# Substitutions in a nanobody against bacillithiol system protein YtxJ

The target is bacillithiol system protein YtxJ from Salisediminibacterium halotolerans.

Target sequence: MKMYKLIRQDDLDAMINQHSRFLLYKNSTTCPVSTEAFEEVRSYSEEDEALPVAYLHVQEAREASDYAANYFDVRHKSPQILLVENGSCSWNASHWHITADAIRSVAEK

Starting nanobody, numbered sequentially along the chain: EVQLVESGGGLVQPGGSLRLSCAASGRTFGIDLVGWFRQAPGKGRELVASIDVGTGTTYYPDSVEGRFTISRDNAKRMVYLQMNSLRAEDTAVYYCAAIVLLPSGEYDLYWGQGTQVTVSS

All structures here are computed, and the effect of each substitution is inferred from the modelled interface rather than measured.

## CDR2 beside the target's W96 and H97

The first variant is S50H in the nanobody's CDR2, where the serine rests against the target's W96 and hydrogen-bonds to H97. Predicted affinity falls sharply. The model cannot place this nanobody with confidence, perhaps because an imidazole ring needs more room than the site offers. The starting design remains the incumbent.

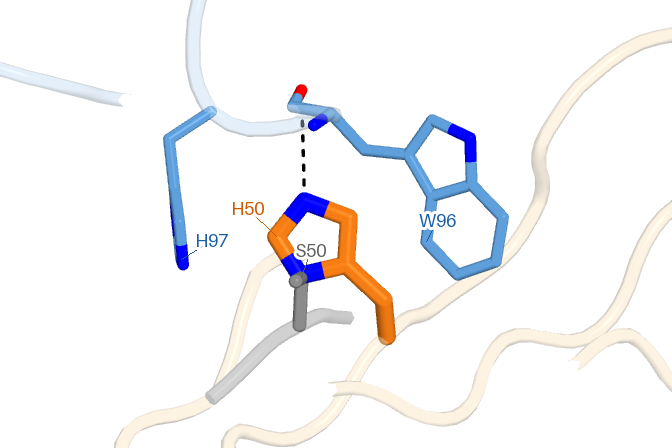
S50H beside target W96 and H97, with the old side chain in gray, the new one in orange and target residues in blue. These views use one predicted model apiece and draw its polar contacts as dashes; the text counts only contacts that most of the models share.

## CDR3 from the target's C31 to K77

Y107P replaces a CDR3 tyrosine that lies against the target's C31 and H95. The modelled interface improves, and this variant becomes the incumbent. Proline keeps both partners. Nearby, binder L101 gains contact with target K77, G105 forms a backbone-to-backbone hydrogen bond with target S78, and E106 hydrogen-bonds to target S28, although I99 loses target V33. Proline restricts the backbone, so it may favor a loop shape that brings its neighbors onto the target.

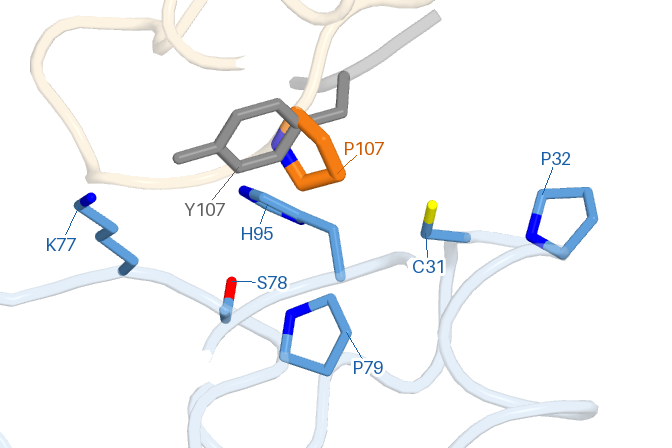
Y107P among target C31, P32, S78 and H95.

P107I swaps that proline, still against target C31 and H95, for a branched hydrophobic residue. This comes out far behind in the prediction, so proline stays. Isoleucine touches target C31 and V33 but loses H95. Since tyrosine also does worse than proline, the ring's shape and constraint probably matter more than hydrophobic bulk.

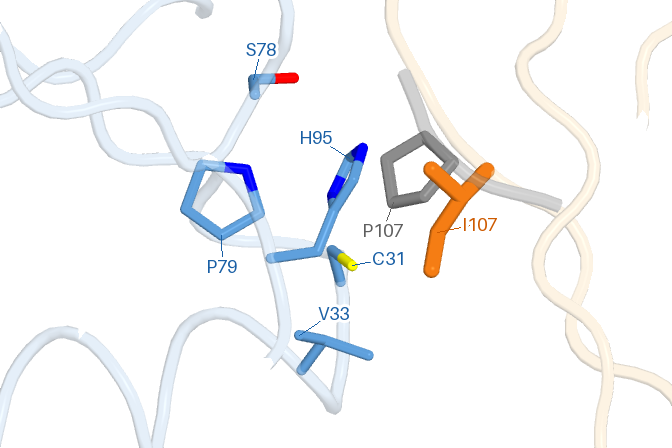
P107I near target C31, V33 and H95.

Earlier in CDR3, L101W enlarges a leucine that contacts the target's R75 and K77. The substitution is expected to reduce affinity and is dropped. Tryptophan touches target K77, S94 and H95 and makes a backbone hydrogen bond to R75, while binder L33 loses target H97. The indole may win its wider reach by disturbing the fit next door.

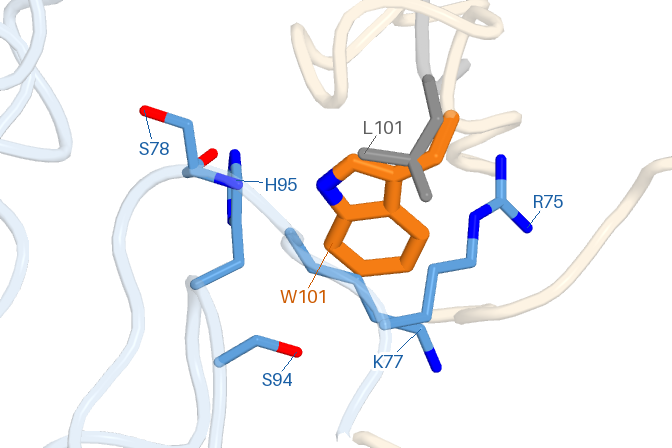
L101W among target R75, K77, S94 and H95.

## CDR1 and CDR2 around the target's S94 to T99

G35E adds an acidic side chain in CDR1, where glycine only grazes the target's W96. The modelled interface deteriorates badly, and glycine is kept. No reliable binding arrangement emerges, plausibly because there is little space for a side chain beside the tryptophan.

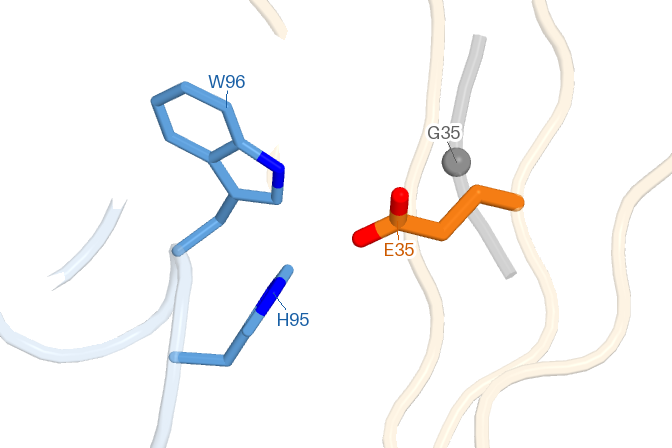
G35E next to target H95 and W96.

In CDR2, T57V replaces the hydroxyl of a threonine touching target H97 with a methyl group. Predicted affinity holds steady and the incumbent stands. Valine only brushes H97, suggesting that neither the hydroxyl nor close contact here contributes much.

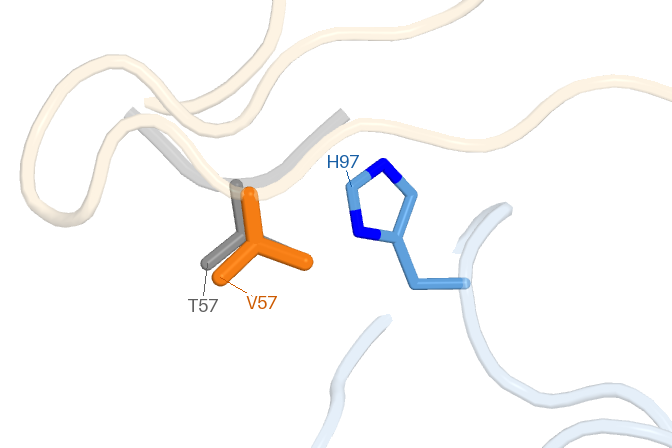
T57V near target H97.

D52P changes a CDR2 aspartate that makes only glancing contact with target H97 in the incumbent. The variant comes out behind in the prediction and is set aside. Proline has no consistent target contact. So small a loss hardly explains the result, but proline also removes a charge and a backbone NH, and it may distort the loop.

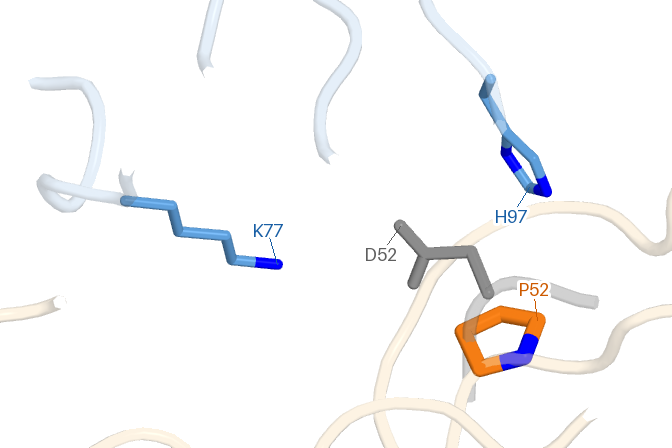
D52P near target K77 and H97.

G35F puts an aromatic ring on the glycine at the edge of target W96. Predicted affinity drops steeply, and the incumbent is unchanged. Again the model finds no convincing placement. With both a charged and a hydrophobic replacement faring so poorly, lack of space is the simplest inference.

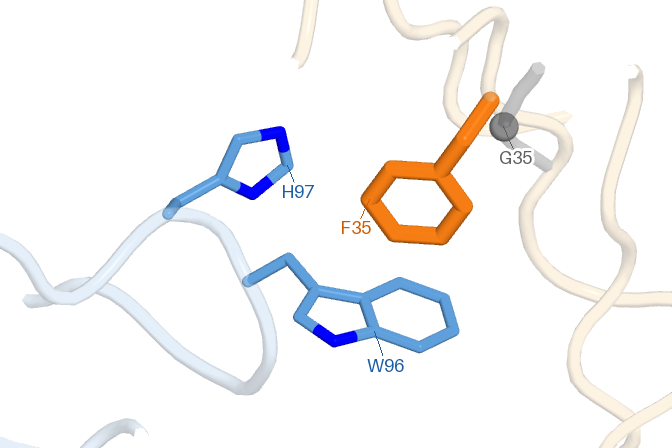
G35F beside target W96 and H97.

L33Q makes a CDR1 position polar where leucine lies across the target's H95, W96 and H97. This is expected to enhance affinity, and it is carried forward. Glutamine keeps those contacts and hydrogen-bonds to target S94 and to the backbone of S94 and W96, while binder Y59 loses target H97. An amide may suit this exposed backbone better than leucine does, though that alone does not show the new bonds cause the gain.

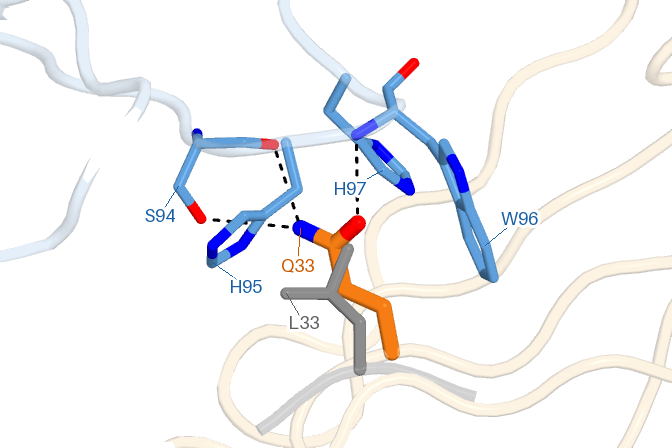
L33Q along target S94, H95, W96 and H97.

I51L shifts the branch point of a CDR2 residue that has only slight contact with target H97. The prediction is essentially level, so isoleucine stays. Leucine is just as peripheral, and binder T57 picks up contact with H97 to no evident benefit.

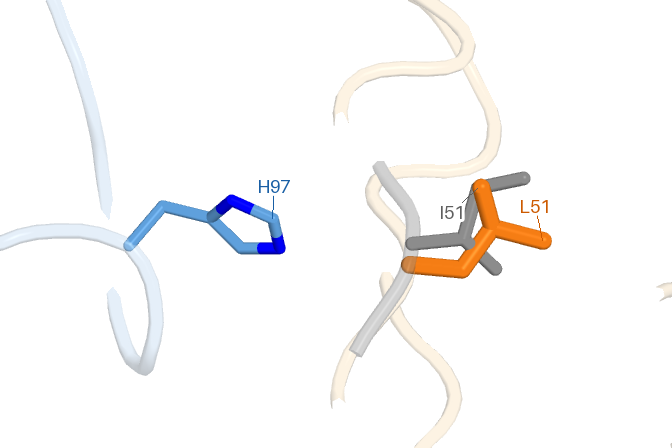
I51L near target H97.

V34I lengthens a CDR1 valine that skims the target's W96. The modelled interface neither improves nor deteriorates, and valine is retained. Isoleucine makes the same marginal contact, so the added carbon probably finds no target surface to cover.

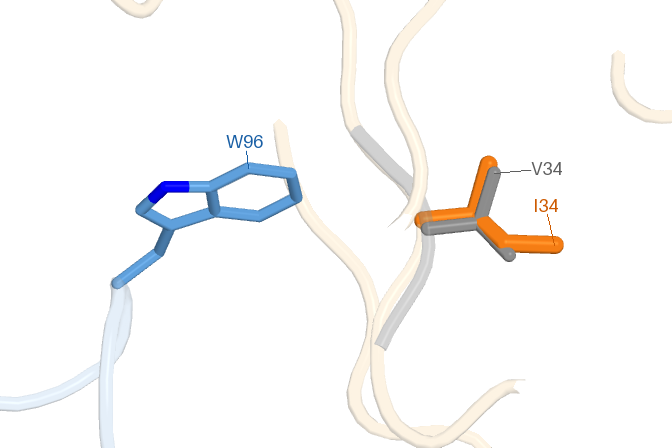
V34I near target W96.

V34T gives that valine, on the fringe of target W96, a hydroxyl at nearly constant size. Predicted affinity is again about the same, leaving the incumbent in place. Threonine likewise only grazes W96, so polarity seems to matter little here.

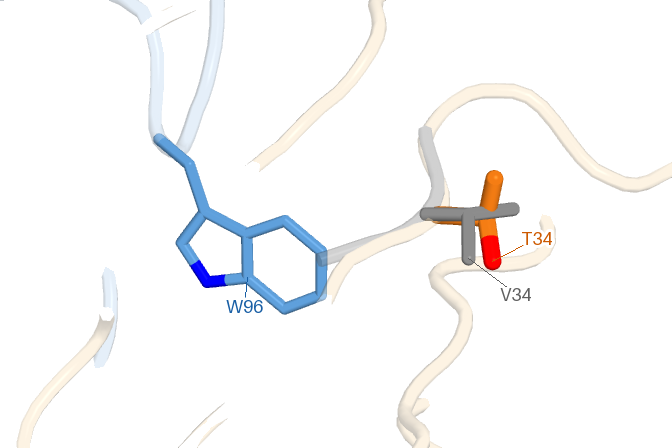
V34T near target W96.

Y59I replaces a CDR2 tyrosine whose contact is now with the target's T99. Predicted affinity rises, making this the incumbent. Isoleucine sits against target H97 instead, and binder S50 also gains close contact with H97, while framework L47 loses target W96. The more compact side chain may let CDR2 settle around the histidine.

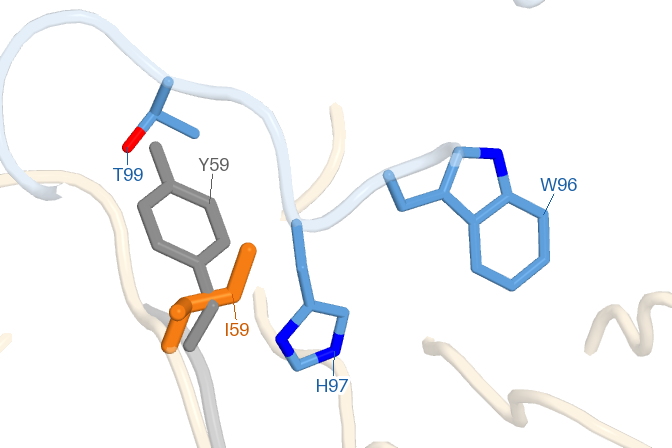
Y59I near target W96, H97 and T99.

## CDR3 at the target's H76 to S78

G105Q adds a side chain to the CDR3 glycine whose backbone hydrogen-bonds to that of target S78. The modelled interface deteriorates, so glycine stays. Glutamine touches target H76, but the S78 bond disappears. Binder Q33 gains contact with target H95 and E106 bonds to target Q59, while P107 loses target V33. Glycine probably permits a close backbone approach for which these new contacts cannot compensate.

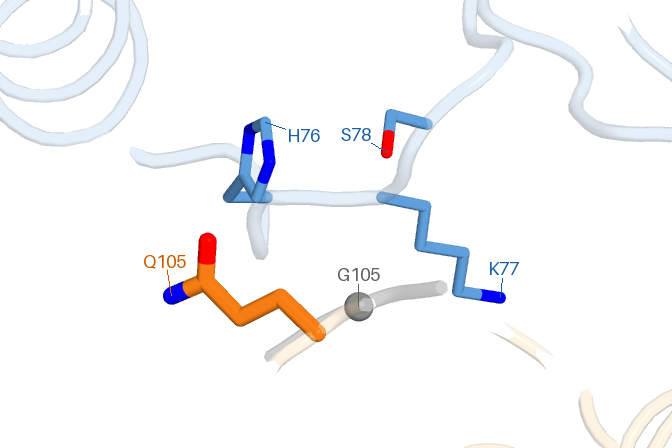
G105Q beside target H76, K77 and S78.

## CDR2 and CDR1 at the target's W96 and H97

T58I makes a CDR2 threonine at the margin of target H97 hydrophobic. The variant draws level in the prediction and is not adopted. Isoleucine has no lasting target contact, and binder S50 loses target W96. Position 58 appears to contribute little with either residue.

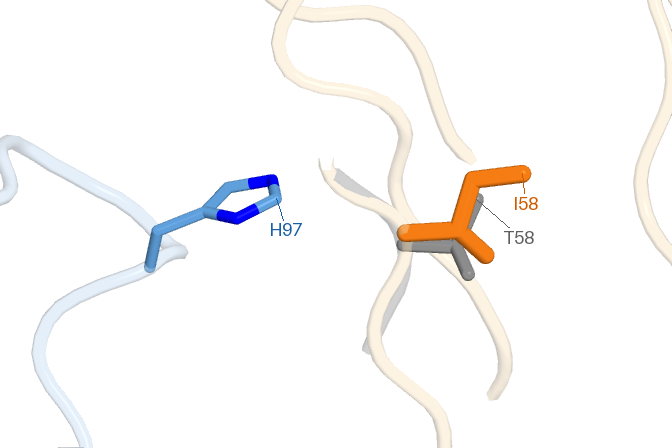
T58I near target H97.

S50E lengthens and charges the serine that now touches target W96 and H97 and hydrogen-bonds to H97. It is expected to reduce affinity greatly, and serine is kept. Glutamate preserves all those interactions, while binder Q33, T57 and I99 gain contact with target H95, H97 and V33, respectively. The contacts therefore do not explain the loss. Together with S50H, it suggests a site that needs a small residue, and burying a carboxylate could add a further cost.

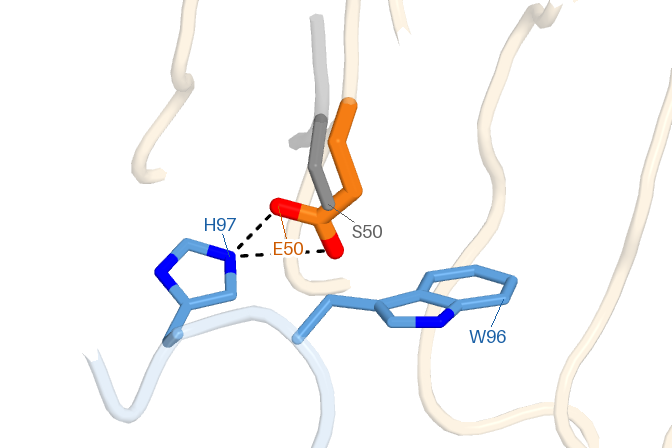
S50E against target W96 and H97.

Q33A trims the glutamine that hydrogen-bonds to target S94 and the S94 and W96 backbone, and touches W96 and H97. Predicted affinity hardly moves, and glutamine stays. Alanine retains only the W96 contact. Binder D32 gains a hydrogen bond to target H95 and I99 gains target V33, while P107 loses H95. Glutamine's bonds thus look dispensable: either the neighbors compensate, or the earlier gain came largely from removing leucine.

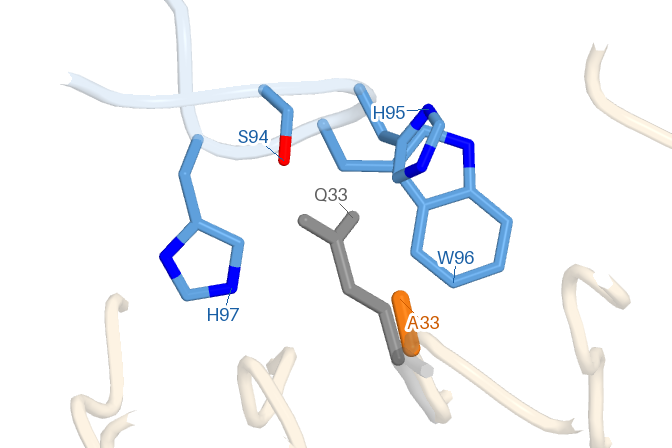
Q33A along target S94, H95, W96 and H97.

V34F puts a large ring in place of the valine bordering target W96. The prediction shows no clear change, so the incumbent stands. Phenylalanine still only skims W96, and binder D32 gains a hydrogen bond to target H95. Such tolerance of size and polarity suggests that side chain 34 points away from the interface.

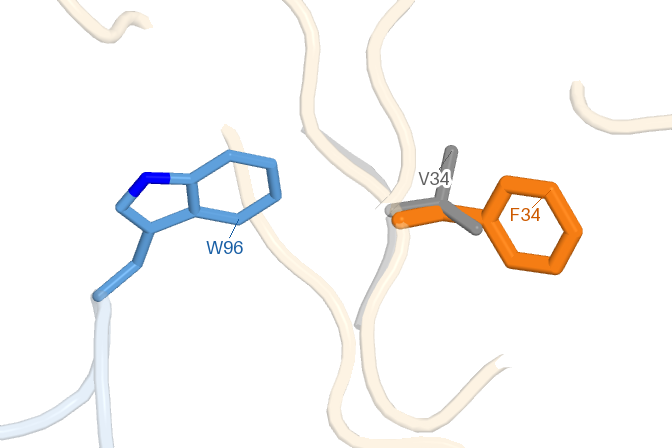
V34F near target W96.

## What the target wants from a binder

The best design combines Y107P, L33Q and Y59I. It comes out far ahead of the start in the prediction, with a confidently modelled interface.

Final sequence: EVQLVESGGGLVQPGGSLRLSCAASGRTFGIDQVGWFRQAPGKGRELVASIDVGTGTTIYPDSVEGRFTISRDNAKRMVYLQMNSLRAEDTAVYYCAAIVLLPSGEPDLYWGQGTQVTVSS

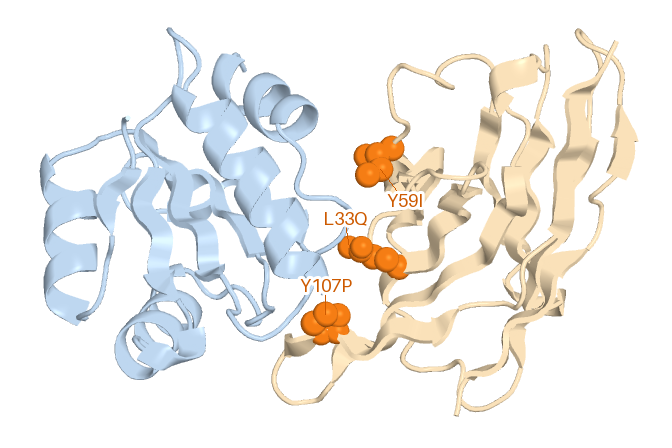
The whole final complex, with the target in pale blue, the nanobody in pale orange and the substituted side chains as orange spheres.

The predictions favor a close fit around the target's W96 and H97. Binder Q33, F37, S50, A97, I99 and L109 surround the tryptophan, while Q33, S50, D52 and I59 meet the histidine. Here the models prefer glycine at 35, a small serine at 50, isoleucine over tyrosine at 59 and aspartate over proline at 52. At 33, glutamine beats leucine, and alanine does about as well as glutamine.

In CDR3, the predictions favor proline at 107 against target C31, V33 and H95, glycine at 105 for backbone pairing with target S78, and leucine over tryptophan at 101 beside target R75 and K77. Binder D32 forms a salt bridge with target K77 and E106 hydrogen-bonds to target S28 and S78, though neither is tested by substitution.

The changes most strongly disfavored are larger side chains at 35 or 50 and isoleucine at 107. Those tried at 34, 51, 57 and 58 make little predicted difference. Across these variants, fit and loop shape appear to guide predicted affinity better than added contacts do.